Editing a minibinder against an Actinomyces DUF4232 protein

An aspartate on a strand, its negative charge close to a nonpolar valine, marks the site studied here on a DUF4232 domain-containing protein from Actinomyces.

The target, possibly one domain of the protein: MKNGDLSKDQYGEVSLGETVNVVDGVSISLGQPRIEELTGGPGEVAGSGIVVPVTLTNSSGTEISLSGFTTSASYGEGDGTPANEVPSASKRVPAKLAAGESVSVDRAFVVPAEGRKNVKVVVDLGAAYHSAVFRGAMG

The starting minibinder, 76 residues long: GKEYIARVLYDGEIKKLRYWVMEDGTLYIKFPPSPDYIINAEVKIPSSSISNKKEIKEKILEVLKKHGIKIEKIEQ

Here is the predicted structure of the unmutated complex.
């Protein structure tokens, strides 16, 4: 019951090397971002950007649903400019994460080179979880 | 620009919707109904609406409806 709607109001931004406990037993971290030219599929915005590995770890005793998993990115100072996600360059997210398991999924965003000095990535699992907010240079 | 999070009731679940209100009247809306599908929309709103959260949320609902997304309720 703790951490109901504590997302941006309770946790500040963390740096890229940190792990965020979004509830007891469930944590999120980012891997090393990679610079890529993102071609995209039909209807997607292509461009130069970043691919961010997102690791979800379930050390709780219960399987969790990932149906609420979302990511967003923005670049520049403050809340900046939103970066378009490129779903075809992003890894599929499994529907569930078993007790004791971890999964890493790539999330791809179009971010111009000059914006990579200051990128904010937000990872959410749903309304019952804190948002994990990461900020730093990504590329 | 300024980023906001809204809690929305969609398909029986509370989900998070993100939007950015830019000083030039551009409204960016990001709503992923599922982990592998994201709705990204960009619309212009009148200057008088930039600081009117109720009008912005009504516009968000209108835009999502055009994408086939029925939001049952939008909260803060």
């Amino acid at each position: 019951m703790k951490n109901g709607d504590l997302s941006k109001d309770q946790y500040g931004e963390v740096s890229l090397g940190e792990t965020v406990n979004v509830v007891d037993g469930v944590s999120i971290s980012l891997g090393q971002p990679r610079i890529e030219e993102l071609t995209g599929g039909p209807g997607e915005v292509a461009g130069s950007g970043i691919v961010v590995p997102v690791t979800l770890t379930n050390s709780s005793g219960t399987e969790i649903s990932l149906s609420g998993f979302t990511t967003s990115a923005s670049y520049g100072e403050g809340d900046g400019t939103p970066a378009n996600e490129v779903p075809s360059a992003s890894k599929r997210v499994p529907a569930k994460l078993a007790a004791g398991e971890s999964v890493s999924v790539d999330r791809a965003f179009v971010v111009p080179a000059e914006g990579r000095k200051n990128v904010k990535v937000v990872v959410d699992l749903g309304a019952a979880y804190h948002s994990a907010v990461f900020r730093g240079a990504m590329g | 620009g300024k980023e906001y999070i809204a809690r929305v009731l969609y398909d029986g679940e509370i989900k998070k919707l993100r939007y950015w209100v830019m000083e030039d009247g551009t409204l960016y809306i990001k709503f992923p109904p599922s982990p592998d599908y994201i709705i990204n929309a960009e619309v212009k709103i009148p200057s008088s609406s930039i600081s009117n959260k109720k009008e912005i949320k009504e516009k968000i609902l209108e835009v999502l409806k055009k994408h086939g997304i029925k939001i049952e309720k939008i909260e803060q």

All structures and binding changes here are computed predictions, not measurements. At the start, binder K16 and R18 form salt bridges with that aspartate, target D124. Binder E3 pairs with target K120, while binder W20 and Y28 rest against target P82. Each variant is made from the running best and compared with it. Residues belong to the binder unless marked as the target's.

What does I14L/I38T/N40Q do to the starting design?

Result: It is predicted to improve binding greatly and becomes the running best. On strand 4, N40 only grazed target N84, whereas the longer glutamine hydrogen-bonds to the backbone of target E85. Position 38 leaves target E85 to brush target T70, and position 14, on strand 2, stays against target A127. The added reach may help, but no edit is isolated.

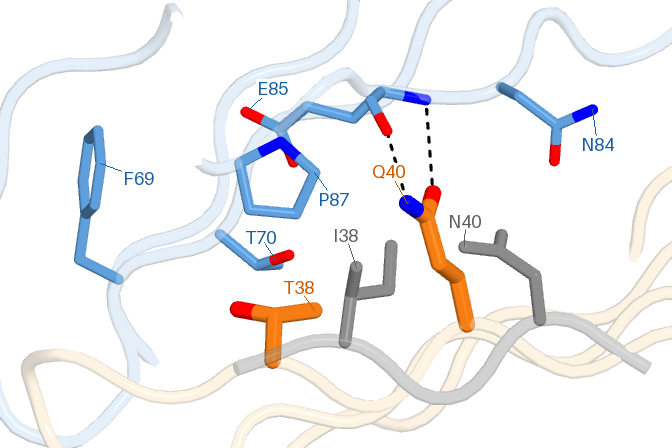
N40Q and I38T near target T70, N84 and E85, with old side chains gray, new ones orange and target residues blue. Throughout, dashed lines are the polar contacts of just the one model drawn; a bond that most other predictions lack is treated as absent in the text.

How does K30I/T38I fare?

Result: The pair is predicted to impair binding and is dropped. On strand 3, K30 formed a salt bridge with target E85 and a hydrogen bond to the backbone of target T71. An isoleucine side chain can make neither, which probably matters more than the exchange of glancing contacts at 38.

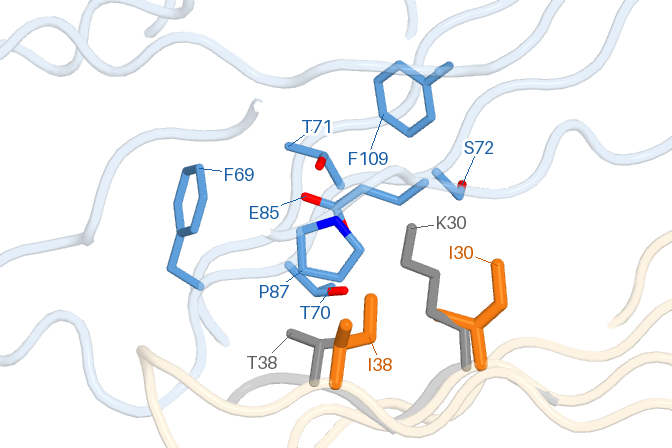
K30I and T38I with target T70, T71, S72 and E85.

What follows from the loop edits K70N/Q76W?

Result: Binding is predicted to improve, and both edits carry forward. Neither position holds a target contact before or after, so the cause is unclear. Elsewhere, L14 gains a backbone-to-backbone hydrogen bond with target A127, and K15 settles against target S67.

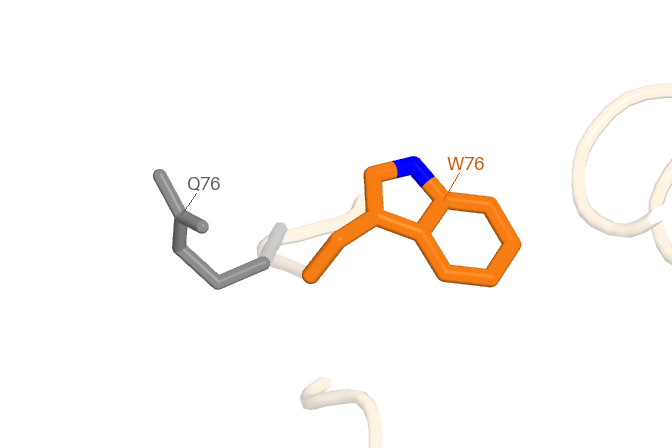
Q76W, with no target residue close enough to draw.

What is the effect of I5T/R7Q/L14I?

Result: This variant is predicted to impair binding severely and is discarded. On strand 1, I5 lay against target D9 and R7 formed a salt bridge with it, while L14 met target A127. Lost charge and altered packing are plausible causes, but the variant cannot be placed reliably, so its contacts are unknown.

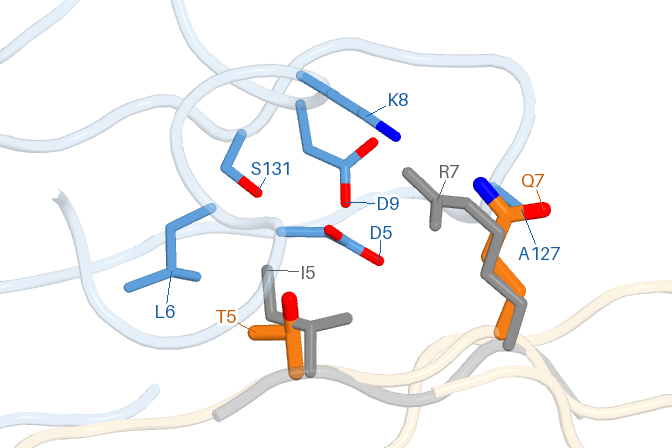
R7Q and I5T laid onto the earlier pose, near target D9 and A127.

How does binding respond to E3M/Q40K?

Result: A large impairment is predicted, and the running best stands. Methionine cannot keep the salt bridge from E3, on strand 1, to target K120, and lysine replaces the glutamine that bonded to the backbone of target E85. With no dependable model of the complex, either could be responsible.

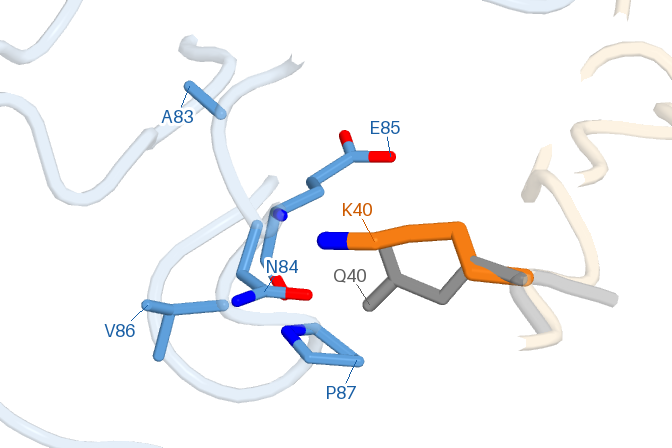
Q40K laid onto the earlier pose, beside target N84 and E85.

What happens with G1A/K2E/L14N?

Result: These edits are predicted to impair binding sharply and are not kept. G1 and K2 skimmed target D79, which might repel a glutamate, and polar asparagine may suit the methyl group of target A127 less than leucine does. Both ideas are tentative because the binder's placement is uncertain.

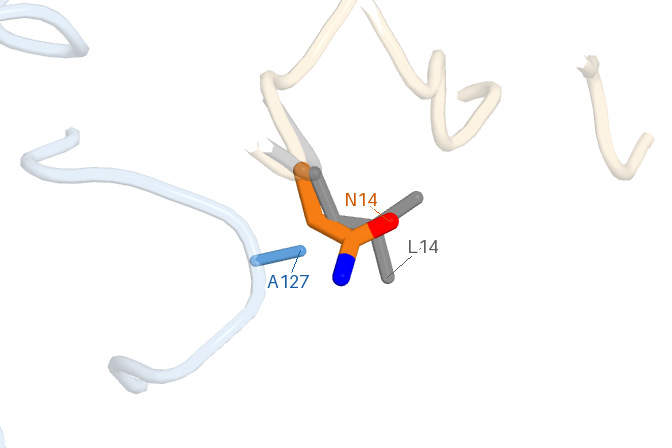
L14N laid onto the earlier pose, beside target A127.

Where does K2R/E13R/R18K leave the design?

Result: Predicted binding is greatly impaired, so the variant is set aside. On strand 2, E13 hydrogen-bonded to target S67, while R18 engaged target V122, D124 and S131. Lysine keeps the charge at 18 but lacks arginine's broad hydrogen-bonding group. No reliable pose emerges, and that loss cannot be separated from the charge reversal at 13 or the edit at 2.

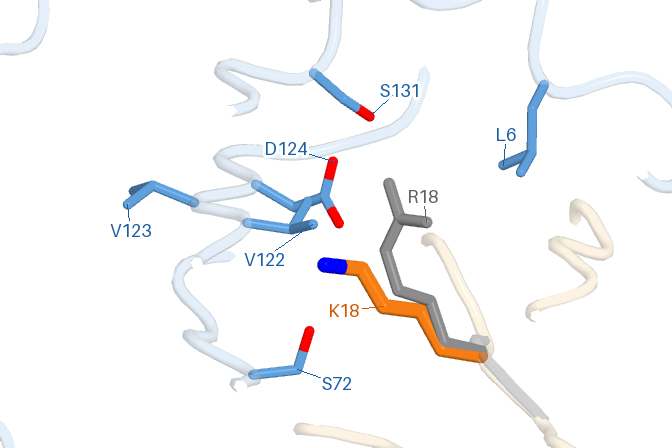
R18K laid onto the earlier pose, with target V122, D124 and S131.

What comes of Y28F/P33I/S51D?

Result: The variant is predicted to improve binding and becomes the running best. On strand 3, the ring at 28 stays against target P82 without its hydroxyl, and I33 grazes target S67 where proline had no lasting contact. Loop position 51 stays off the interface. P35 gains packing with target V93 and P94, and Q40 with target N84, so the benefit may be indirect.

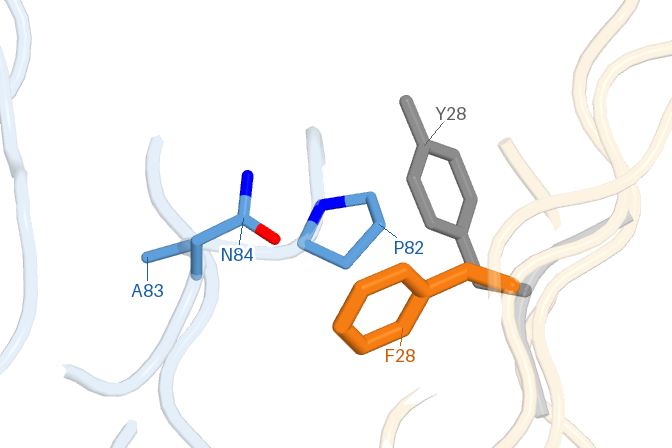
Y28F with target P82, A83 and N84.

How does K2Y/R7V/K15N compare?

Result: It is predicted to impair binding heavily and is dropped. K15, on strand 2, lay along target S67 and G68 and bonded to the serine's backbone, while R7 met target A127. The shorter replacements may not reach, and every edit removes a positive charge, but there is no trustworthy pose to test either explanation.

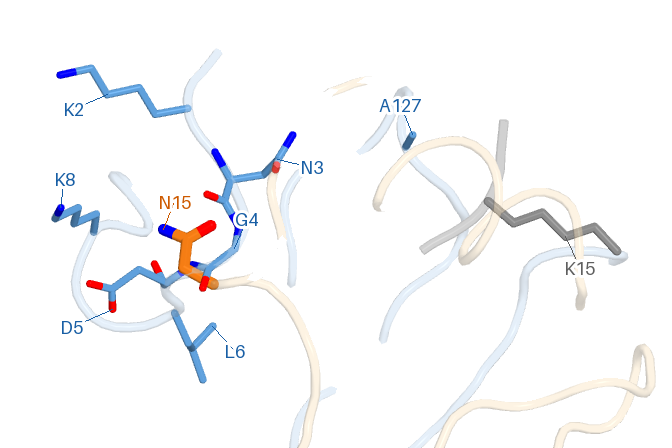
K15N laid onto the earlier pose, with target D5, L6 and A127.

What does R7Q/K30R/I33R change?

Result: Binding is predicted to be impaired, leaving the running best in place. Q7 still meets target A127, and R33 gives up only a faint touch. R30 bonds to the backbone of target A83 in place of lysine's contacts with target T71, S72 and E85. Together with the K30I variant, this suggests that lysine's shape matters as well as its charge.

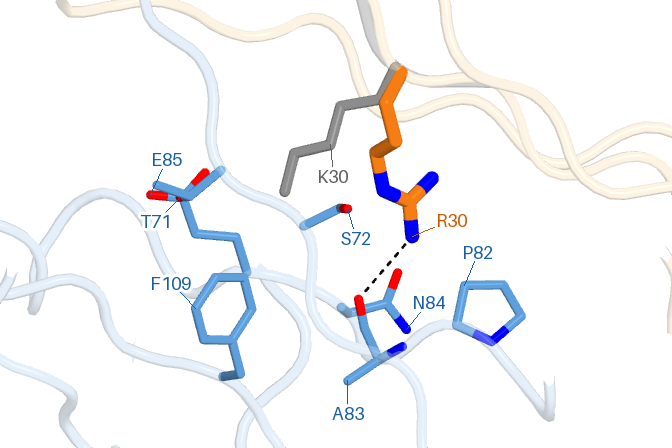
K30R with target T71, S72, A83 and E85.

What is the outcome of E3K/K16I?

Result: The pair is predicted to impair binding greatly and is rejected. On strand 2, K16 paired with target D124 and hydrogen-bonded to target S131 and the backbone of target Y129, all of which isoleucine loses. K3 keeps its contact with target D79 but brings a like charge near target K120. The binder shifts, plausibly because both salt bridges are gone.

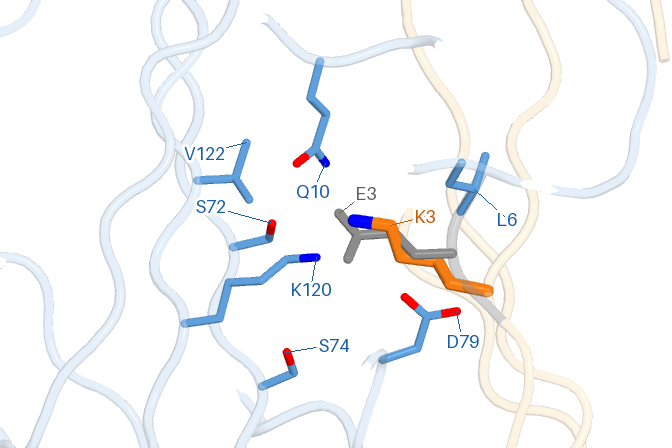
E3K with target D79 and K120.

How does the design take K15Y/K16L/W20T?

Result: A severe impairment of binding is predicted, and nothing carries forward. These strand 2 residues met target S67, D124 and P82, respectively. Leucine cannot form a salt bridge, and threonine offers far less surface than tryptophan. Those are likely costs, although the new arrangement is unresolved.

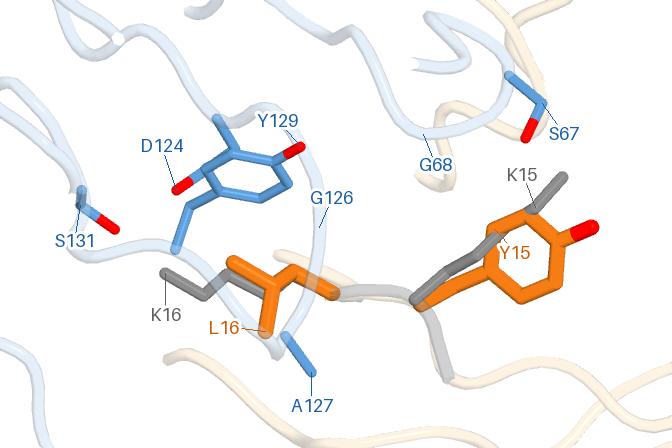
K16L and K15Y laid onto the earlier pose, with target S67, G68, D124 and S131.

What does Y4F do alone?

Result: Predicted binding is essentially unchanged, and the running best keeps Y4. This strand 1 tyrosine rested against target D5, a contact phenylalanine does not maintain, so that contact appears to contribute little.

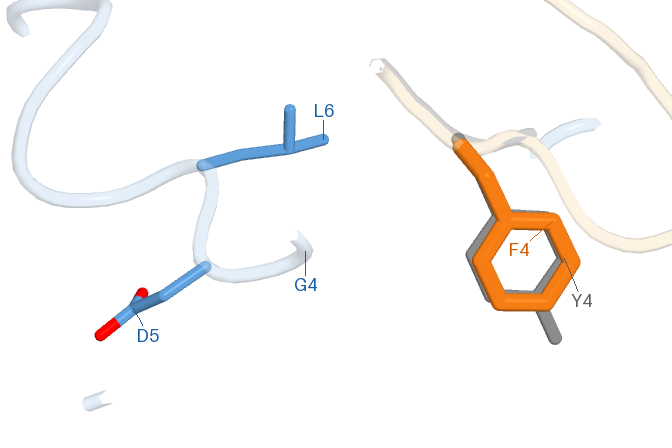
Y4F with target G4, D5 and L6.

What about Y4L/L14A/F28Y?

Result: The combination is predicted to impair binding strongly and is discarded. A14 keeps the backbone bond to target A127 but loses the packing, and K15 loses hold of target S67 and G68. Position 4 moves from target D5 to target G4, while Y28 still meets target P82. The smaller side chain at 14 may loosen strand 2, though the other edits could contribute.

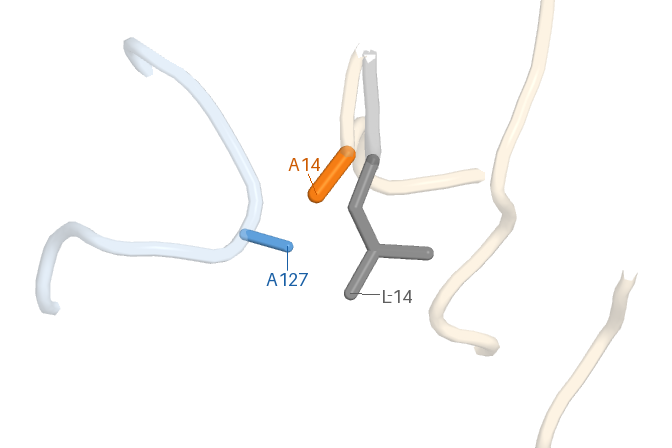
L14A beside target A127.

How does K16R/F28E turn out?

Result: It is predicted to impair binding and is not adopted. R16 keeps the salt bridge with target D124 and adds one with target D9, and E28 still touches target P82. The contacts alone do not explain the decline, although a carboxylate may suit that proline less than an aromatic ring does.

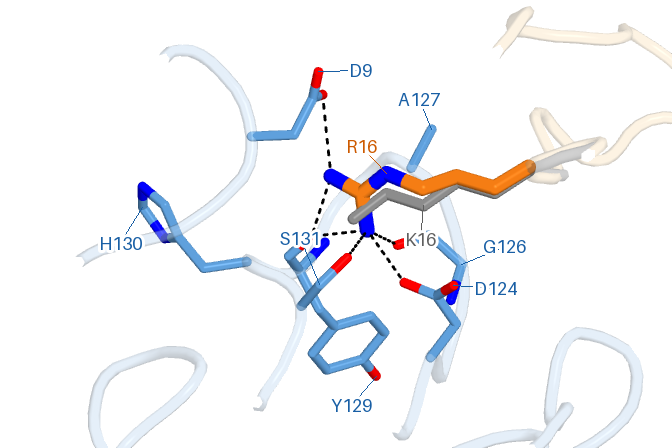
K16R with target D9, D124, Y129 and S131.

What follows from the loop edit S47V?

Result: This edit is predicted to improve binding and joins the running best. Neither serine nor valine holds a target contact, so the effect is presumably indirect. Elsewhere, F28 gains packing with target N84, Q40 hydrogen-bonds to the same residue, and T38 settles against target T70.

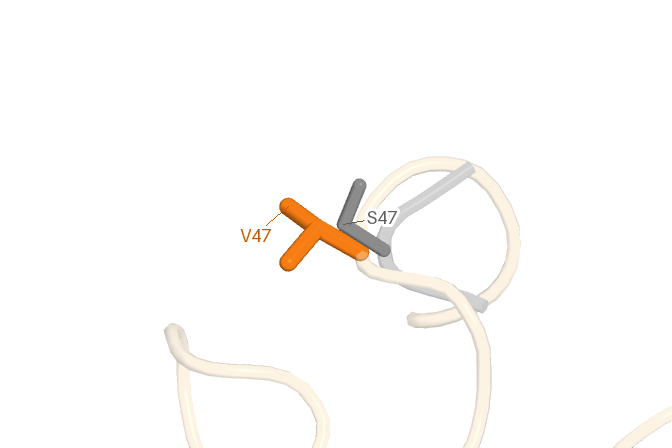
S47V, with no target residue close enough to draw.

What is the effect of the loop edit N52D?

Result: Binding is predicted to stay about the same, and N52 is retained. Neither side chain engages the target, so the added charge probably has little to act on.

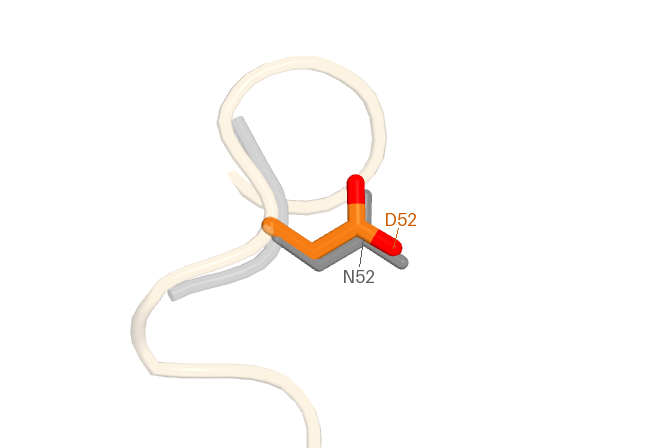
N52D, with no target residue close enough to draw.

The overall best carries I14L/Y28F/P33I/I38T/N40Q/S47V/S51D/K70N/Q76W and is predicted to bind far better than the start.

Its sequence: GKEYIARVLYDGELKKLRYWVMEDGTLFIKFPISPDYTIQAEVKIPVSSIDNKKEIKEKILEVLKKHGINIEKIEW

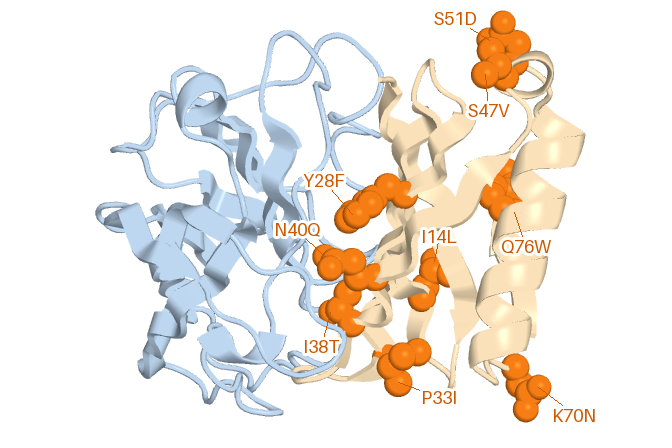
The final complex, with the target pale blue, the binder pale orange and side chains that differ from the start as orange spheres.

The predictions favor a binder that meets this target's charges with opposite ones: K16 and R18 at target D124, K30 at target E85, and E3 at target K120. Around these, they favor leucine at 14 against target A127, aromatic rings at 20 and 28 against target P82, and hydrogen bonds from E13 and K15 to target S67 and from Q40 to target N84 and E85. P35 packs into the loop around target V93, though no edit tests it.

They disfavor removing or reversing those charges, making position 14 small or polar, and treating lysine and arginine as interchangeable. Most of these preferences are inferred from edits made together. Loop positions outside the interface also deserve attention, since valine at 47 improves predicted binding on its own.